The target is a discoidin domain-containing protein from the Terrabacteria group.

Target sequence: MPYSTATGGTTGTCGTSNLAQGRPASASSTENSGTPAGAAFDGNTGTRWASAWSDPQWLQVDLGVSRKICRVTLQWEAAYGKAFRLEASDDMNTWTPLYSTTTGTGGTQTLNVSGTGRYVRMTGTTRGTGYGYSLFEVQVYGTP

Starting antibody Fv, with heavy (HC) and light (LC) chains each numbered sequentially: VH: QITLKESGPTLVKPTQTLTLTCTFSGFSDPLSDSFVSWIRQPPGKALEWLASIGPEDWKVYNPSLKSRLTVTKDTSKNQVVLTMTNMDPVDTATYYCARLTRRREYYWGQGTLVTVSS VL: DIQMTQSPSSLSTSVGDRVTITCRASQDIRFSLAWYQQKPGKAPKLLIYDASLLQSGVASRFSGSGSGTDFTFTISSLQPEDVATYFCQQDFLFRLTFGQGTKLEIK

Modelled complex:
């Protein structure tokens, strides 16, 4: 139930500061040099990350320290993920699930989640178009 | 030097099947990483998209023509082939191939005029 | 199916004039719009992609703007070599559709 736990996410329990902004990012691929992984985390909705035009693909951010994560916002470009998951990790080896879907429709998604990690990764497994995956912004919110 | 060349018959009779081949050269990206579209233009009329084929054999066809069209890709020959069945005089047009790179650049062939008449 | 409505269908103006051509998409296509120039007997030439980005080697007098459903193509100062038909093309979700074209002539 990707949305049921967080409509009641209260002031003081899920922060309002984007933990991912300006943080180091990496990805499985980029469509070209104009669409790097960092463009999904630069706070500029006029820039985007875009992957190669195949499945699977992933985009990842290093939050710097382990965080309790309570909300993730995804702003998809036209090349959205139909099936994708969000995961968190402290070591990039063991990944804890935050969210998954096989029925994504793109657009702007605000996902209430519960997990802990330093790294947050989106992994697309079925692209929604003939393109790959493309995100204008990915925002990560946590609790103190 | 980048080129796209459409080849095939320039005259077909009604009910015959048209087969057109687009041959690519000079691209830095492999054909397996590109989208290729077939588009036609009847004399004096607007362009009409026919079919596209992309990476991992991803295909889409113009719904009004889908039953008559087949598009295939042969990456070893750097070719894309369009087959259109049951040709009619209304299908007389210049047929183009166009290739979309990952840099969002479209390259078009020069086109080939196909006349359908008895 | 996404329909592209282009206006005007023809335009006659003078060298040095500003030319404006519009396209409207029947649904939101974000920035997935290109503008082409086509001269008689020739293949289309890409001028503008992603609504506003100038293709390499294209003169700076050509520009595009807009997003969503309403798009504008501009020639800032018409030159004699710009006599051609201009049209828009969308490729949102790889289902290409084209505007009917604008035939541009010099008075």
């Amino acid at each position: 139930m990707p949305y049921s736990t967080a409509t009641g996410g209260t002031t003081g329990t899920c922060g309002t500061s984007n933990l991912a902004q300006g943080r180091p990012a990496s990805a499985s691929s980029t469509e070209n040099s104009g669409t790097p992984a960092g463009a999904a985390f630069d706070g500029n909705t006029g820039t985007r990350w875009a992957s190669a035009w195949s499945d699977p693909q992933w985009l990842q951010v290093d939050l710097g320290v382990s965080r309790k994560i309570c909300r993730v916002t995804l702003q998809w470009e036209a090349a959205y993920g139909k099936a994708f998951r969000l995961e968190a990790s402290d070591d990039m080896n063991t990944w804890t699930p935050l969210y998954s879907t096989t029925t994504g429709t793109g657009g702007t998604q605000t996902l209430n989640v519960s997990g802990t990690g330093r790294y947050v990764r989106m992994t697309g497994t079925t692209r929604g178009t003939g393109y790959g995956y493309s995100l204008f912004e990915v925002q990560v919110y946590g609790t103190p | 030097q980048i080129t796209l060349k459409e080849s095939g018959p320039t005259l077909v009779k009604p009910t015959q099947t048209l087969t057109l081949t687009c041959t690519f050269s000079g691209f830095s990206d492999p054909l397996s990483d590109s989208f290729v579209s077939w588009i036609r233009q009847p004399p004096g009329k607007a362009l009409e998209w026919l079919a596209s084929i992309g990476p991992e054999d991803w295909k889409v066809y113009n719904p009004s023509l889908k039953s008559r069209l087949t598009v295939t890709k042969d990456t070893s020959k750097n070719q894309v082939v369009l087959t259109m069945t049951n040709m009619d005089p209304v299908d007389t047009a210049t047929y183009y191939c166009a290739r979309l790179t990952r840099r969002r650049e479209y390259y078009w062939g020069q086109g080939t005029l196909v006349t359908v008449s008895s | 199916d996404i329909q592209m409505t282009q206006s005007p269908s023809s335009l006659s103006t003078s060298v040095g004039d500003r030319v404006t051509i519009t396209c409207r998409a029947s649904q939101d296509i974000r920035f997935s719009l290109a503008w082409y120039q086509q001269k008689p007997g020739k293949a289309p030439k890409l001028l503008i992609y992603d609504a506003s980005l100038l293709q390499s080697g294209v003169a700076s007098r050509f520009s595009g703007s807009g997003s969503g459903t309403d798009f504008t193509f501009t020639i800032s100062s018409l030159q004699p070599e710009d006599v051609a038909t201009y049209f828009c093309q969308q490729d949102f979700l790889f289902r290409l559709t084209f505007g009917q074209g604008t035939k541009l002539e010099i008075k």

All structures and binding effects described here are computed predictions, and none is an experimental measurement.

## HC R102Q

Q: What happens when glutamine replaces HC Arg102 in CDR-H3?

A: Predicted affinity falls. The arginine lies against target Glu31 and Trp53, and its backbone hydrogen-bonds to target Asn32. The glutamine candidate has no reliable modelled pose, perhaps because a shorter, neutral side chain cannot cover that surface. The starting design remains the template, the best design so far.

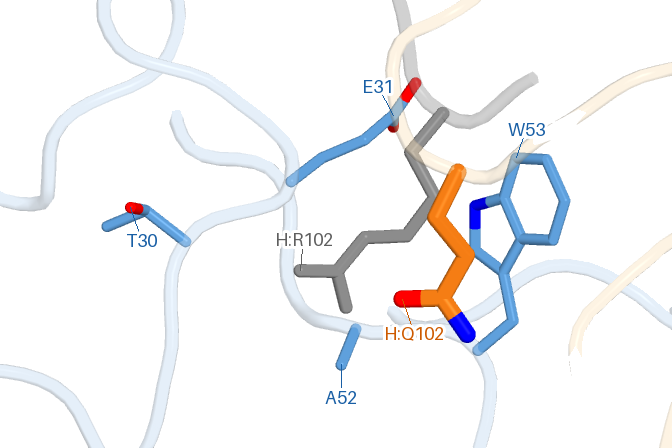
HC R102Q beside target Thr30, Glu31, Ala52 and Trp53, with the old side chain gray, the new one orange and target residues blue. Throughout, dashed lines are the polar contacts of just the one model drawn; the description keeps to bonds found in a majority of the models.

## HC R103D

Q: How does reversing a charge in CDR-H3 with HC R103D affect the design?

A: This candidate outperforms the template in silico and replaces it. Arginine and aspartate both only graze target Asn32, so direct contacts do not explain the gain. Elsewhere, LC Asp91 adds a backbone hydrogen bond to target Tyr131. Easing repulsion within an arginine-rich loop may help indirectly.

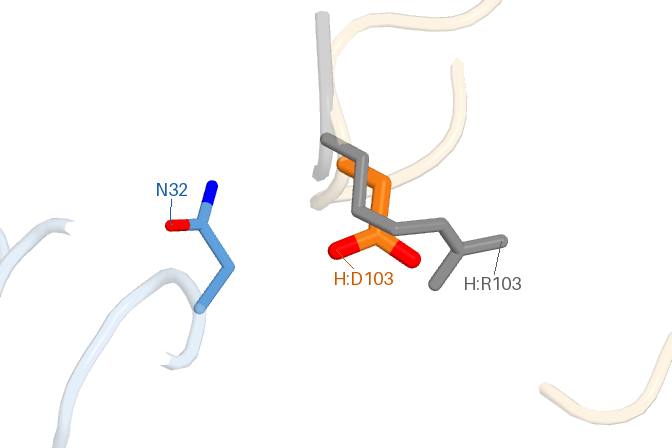
HC R103D near target Asn32.

## HC P55E

Q: What does glutamate do in place of HC Pro55 in CDR-H2?

A: It is expected to reduce affinity sharply and is not kept. Proline rests on target Trp53 while its backbone hydrogen-bonds to target Arg127. With glutamate, the binder cannot be placed confidently. A flexible, charged residue probably supplies neither proline's nonpolar surface nor its restraint on the loop.

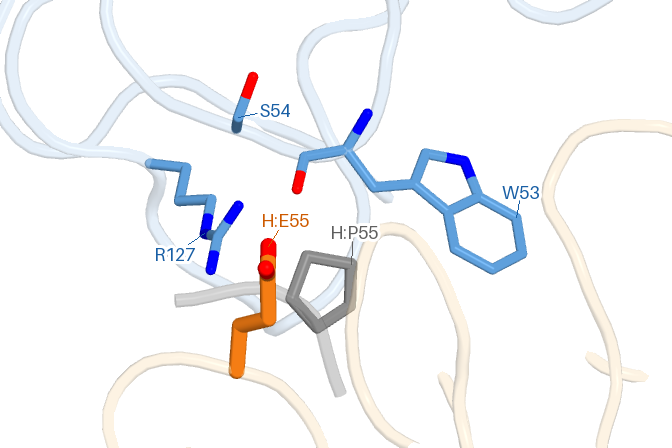
HC P55E with target Trp53, Ser54 and Arg127.

## LC D91I

Q: How does the hydrophobic substitution LC D91I fare in CDR-L3?

A: The candidate is a poorer predicted binder, so aspartate stays. LC Asp91 hydrogen-bonds to target Tyr131 through both side chain and backbone. Isoleucine's side chain cannot form such a bond, a plausible cause, although the candidate yields no dependable structure to inspect.

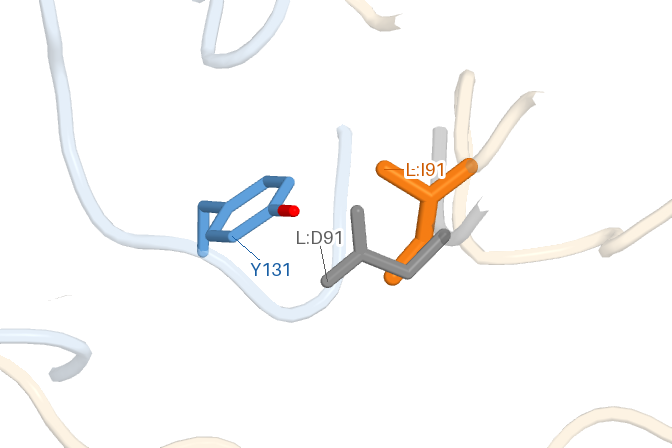
LC D91I beside target Tyr131.

## LC F92M

Q: What follows when LC Phe92, also in CDR-L3, becomes methionine?

A: Predicted affinity is essentially unchanged, and the template keeps phenylalanine. Both side chains sit against target Ala78, suggesting that its small methyl group is served as well by a flexible nonpolar chain as by a ring.

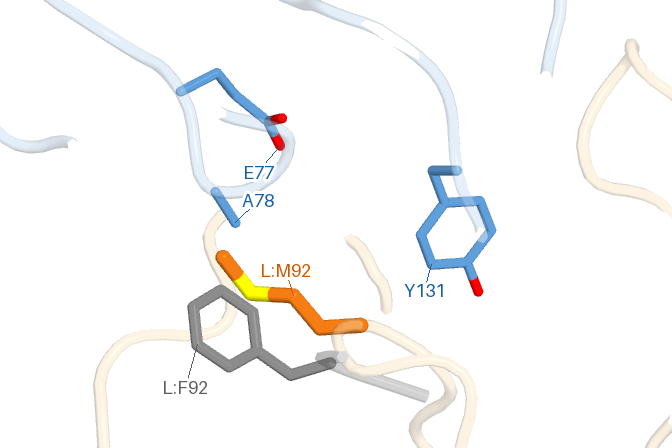
LC F92M with target Glu77, Ala78 and Tyr131.

## HC R102Q beside HC Asp103

Q: What does HC R102Q do now that its CDR-H3 neighbor is aspartate?

A: It again underperforms in silico and is dropped. In this template, the arginine hydrogen-bonds to the backbone of target Glu31, contacts target Glu31, Ala52 and Trp53, and retains its backbone bond to target Asn32. Glutamine again leaves the pose uncertain, so arginine's reach and charge appear useful with either neighbor.

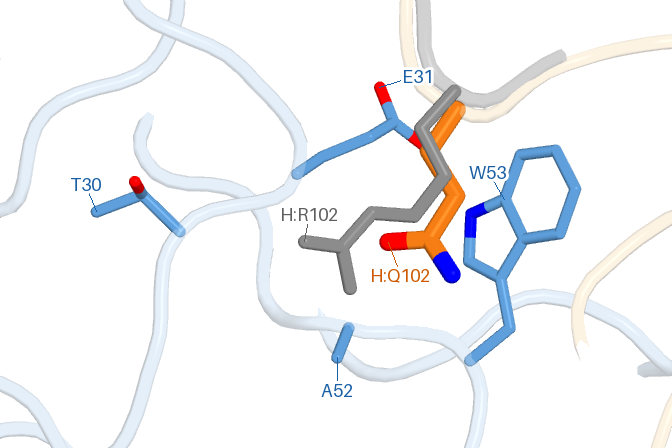
HC R102Q among target Thr30, Glu31, Ala52 and Trp53.

## LC F94W

Q: What is the effect of a larger aromatic ring in CDR-L3, through LC F94W?

A: The candidate performs about like the template in silico and is not adopted. Tryptophan keeps phenylalanine's contacts with target Gly130 and Tyr131 and also reaches target Thr129. However, LC Leu93 loses its packing against that threonine, and LC Asp91 loses its backbone bond to target Tyr131. These changes may cancel out.

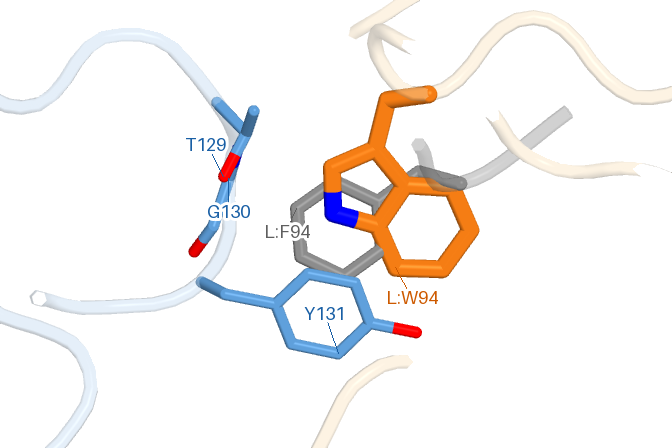
LC F94W alongside target Thr129, Gly130 and Tyr131.

## LC F92N

Q: How does polar asparagine compare with LC Phe92 in CDR-L3?

A: Predicted affinity drops, and phenylalanine stays. Where the ring leans on target Ala78, asparagine only brushes that residue and target Glu77. LC Leu93 also loses its packing with target Thr129, as does LC Phe94 with target Gly130 and Tyr131. Since methionine is tolerated, nonpolar bulk here probably steadies the loop.

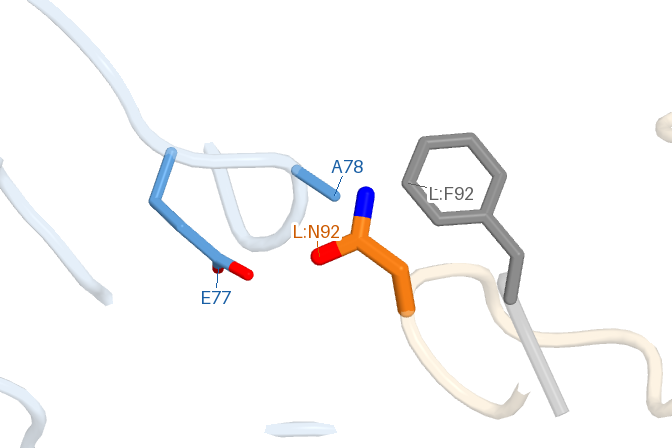
LC F92N near target Glu77 and Ala78.

## LC S32R

Q: What happens when arginine replaces LC Ser32 in CDR-L1?

A: Predicted affinity rises greatly, and this candidate becomes the template. Serine makes no lasting contact with the target. Arginine forms a salt bridge with target Glu77 and lies against target Ala78 and Tyr131. These gains apparently outweigh its closeness to the positive charge of target Arg48.

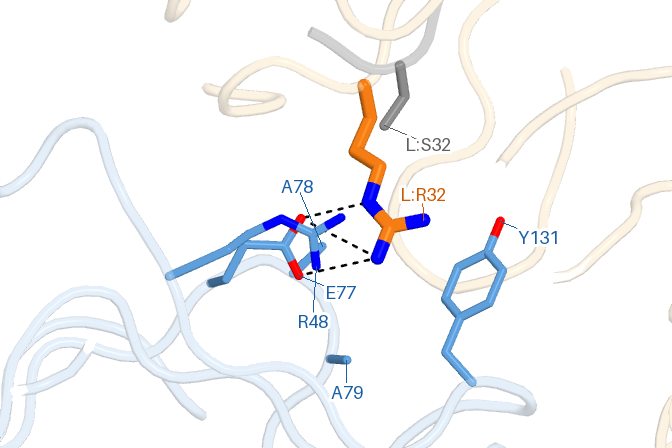
LC S32R with target Arg48, Glu77, Ala78, Ala79 and Tyr131.

## HC P55Y

Q: How does an aromatic residue fare in CDR-H2, with HC P55Y?

A: It makes a much poorer predicted binder, so proline stays. No trustworthy pose emerges to show what becomes of proline's packing against target Trp53 or its backbone bond to target Arg127. Together with the glutamate result, this suggests that the site favors proline's compact, rigid shape.

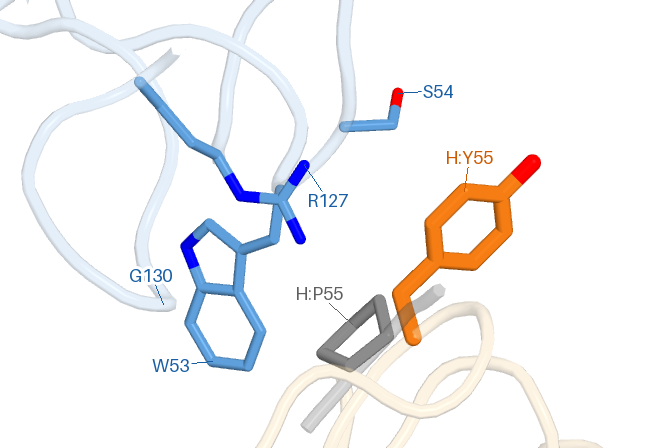
HC P55Y laid onto the earlier design's pose, with target Trp53, Ser54, Arg127 and Gly130.

## LC R32K

Q: What comes of exchanging one positive residue for another in CDR-L1, with LC R32K?

A: The substitution is expected to reduce affinity, and arginine is retained. Lysine preserves the salt bridge to target Glu77 and stays near target Arg48, but loses the packing against target Ala78 and Tyr131. HC Trp58 loses contact with target Arg127 and Gly128, and LC Asp91 its backbone bond, although HC Leu100 and LC Phe94 gain packing. Charge alone seems insufficient, and arginine's flat guanidinium group may supply the extra surface.

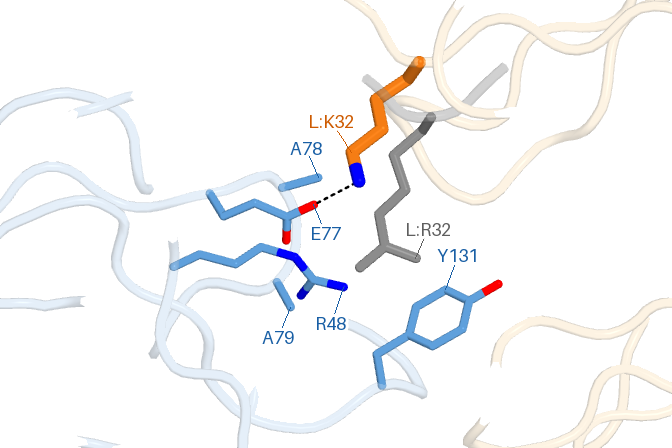
LC R32K among target Arg48, Glu77, Ala78, Ala79 and Tyr131.

## HC Y106E

Q: How does the design respond when HC Tyr106 in CDR-H3 becomes glutamate?

A: It underperforms in silico, leaving the template unchanged. Tyrosine only skims target Tyr131, and glutamate makes no steady contact. HC Phe35 gains packing with target Gly130, but LC Arg32 loses its packing with target Ala78 and Tyr131, and LC Asp91 its backbone bond. The binder's tyrosine may therefore help position these LC residues.

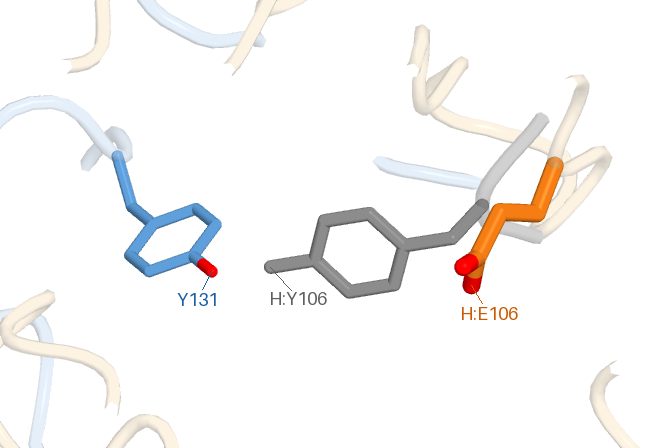
HC Y106E near target Tyr131.

## HC F35H

Q: What does histidine do in place of HC Phe35 in CDR-H1?

A: It gives a better predicted binder, which becomes the template. Both rings rest against target Trp53, so the contacts leave the gain unexplained. A smaller, more polar ring may simply fit these surroundings better.

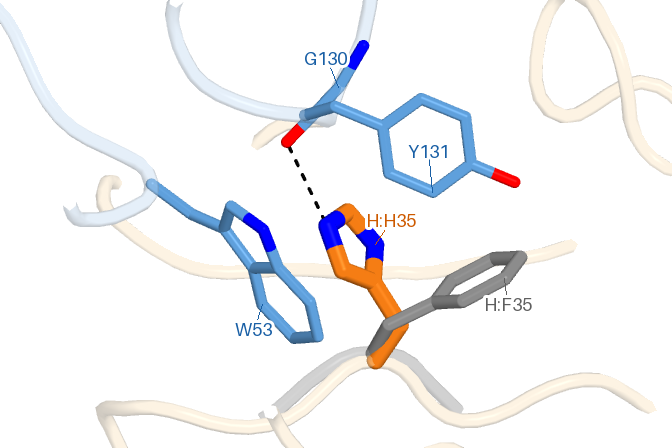
HC F35H beside target Trp53, Gly130 and Tyr131.

## HC L100A

Q: What results from shortening HC Leu100 in CDR-H3 to alanine?

A: Predicted affinity falls steeply, and leucine is kept. Leucine presses against target Trp53, which alanine scarcely reaches. HC Arg102 also loses its bond to the backbone of target Glu31, and LC Arg30 its contact with target Phe136. A gap beside the tryptophan probably loosens the wider interface.

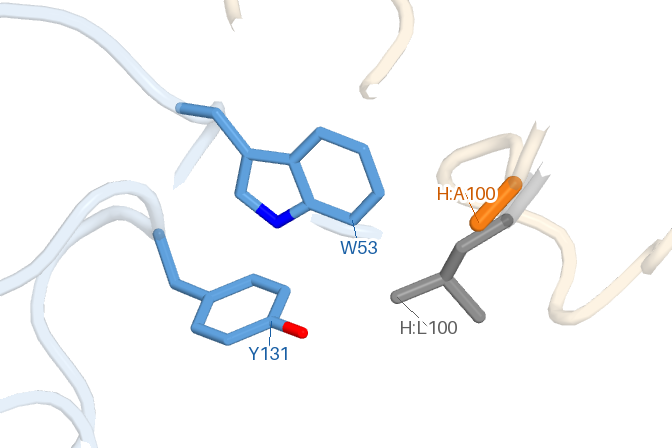
HC L100A with target Trp53 and Tyr131.

## LC L93I

Q: How does isoleucine compare with its isomer, LC Leu93, in CDR-L3?

A: The candidate underperforms in silico and is set aside. Either residue meets the target only lightly, leucine at Tyr80 and Thr129, isoleucine at Thr129 and Tyr131. Although HC Arg104 gains contact with target Tyr131, LC Arg32 loses both its salt bridge and its packing. Branching closer to the backbone may shift CDR-L3 and disturb neighboring CDR-L1.

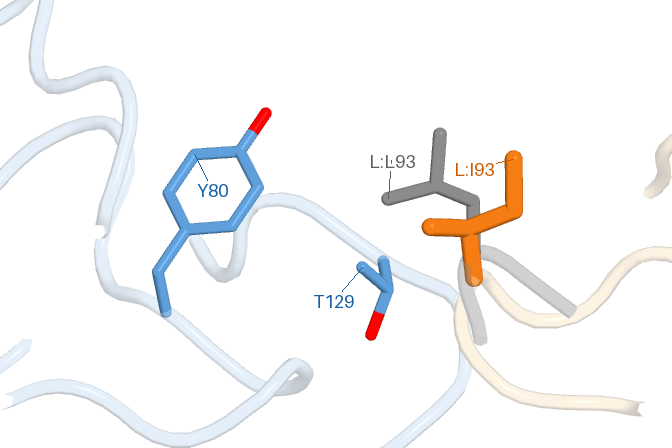
LC L93I near target Tyr80 and Thr129.

## What the target wants from a binder

The best design carries HC F35H/R103D and LC S32R. It is a far better predicted binder than the start, with a confidently modelled interface.

Final sequence: VH: QITLKESGPTLVKPTQTLTLTCTFSGFSDPLSDSHVSWIRQPPGKALEWLASIGPEDWKVYNPSLKSRLTVTKDTSKNQVVLTMTNMDPVDTATYYCARLTRDREYYWGQGTLVTVSS VL: DIQMTQSPSSLSTSVGDRVTITCRASQDIRFRLAWYQQKPGKAPKLLIYDASLLQSGVASRFSGSGSGTDFTFTISSLQPEDVATYFCQQDFLFRLTFGQGTKLEIK

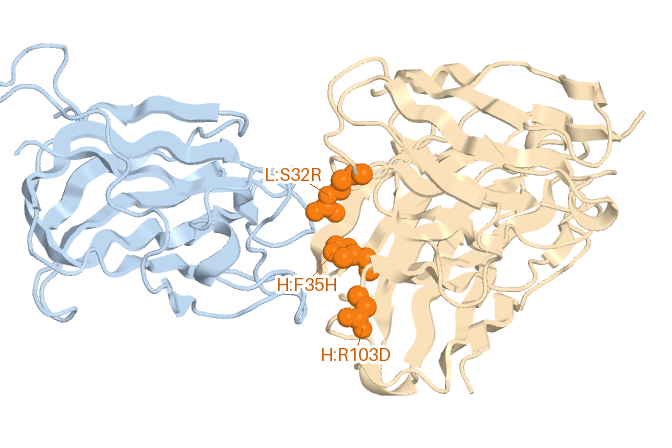
The whole final complex, with the target pale blue, the binder pale orange and side chains that differ from the start as orange spheres.

The predictions favor a binder built around target Trp53 and Tyr131. Around Trp53, they prefer rigid proline at HC 55, leucine's nonpolar bulk at HC 100, arginine at HC 102 and histidine over phenylalanine at HC 35. Nearby, HC Glu56 forms a salt bridge with target Arg127 and HC Trp58 covers target Arg127 to Gly130, though no candidate tests either position.

Around target Tyr131, they favor arginine at LC 32, which combines packing with a salt bridge to target Glu77, and hydrogen-bonding aspartate at LC 91. LC 92 suits a sizable nonpolar residue, while LC 94 accepts phenylalanine or tryptophan. At the margin, HC 103 does better with aspartate than arginine.

The predictions argue against glutamate or tyrosine at HC 55, alanine at HC 100, glutamine at HC 102, isoleucine at LC 91 and asparagine at LC 92. They also discourage the conservative swap to lysine at LC 32, and favor keeping HC Tyr106 and LC Leu93, which make little contact themselves but appear to support residues that do.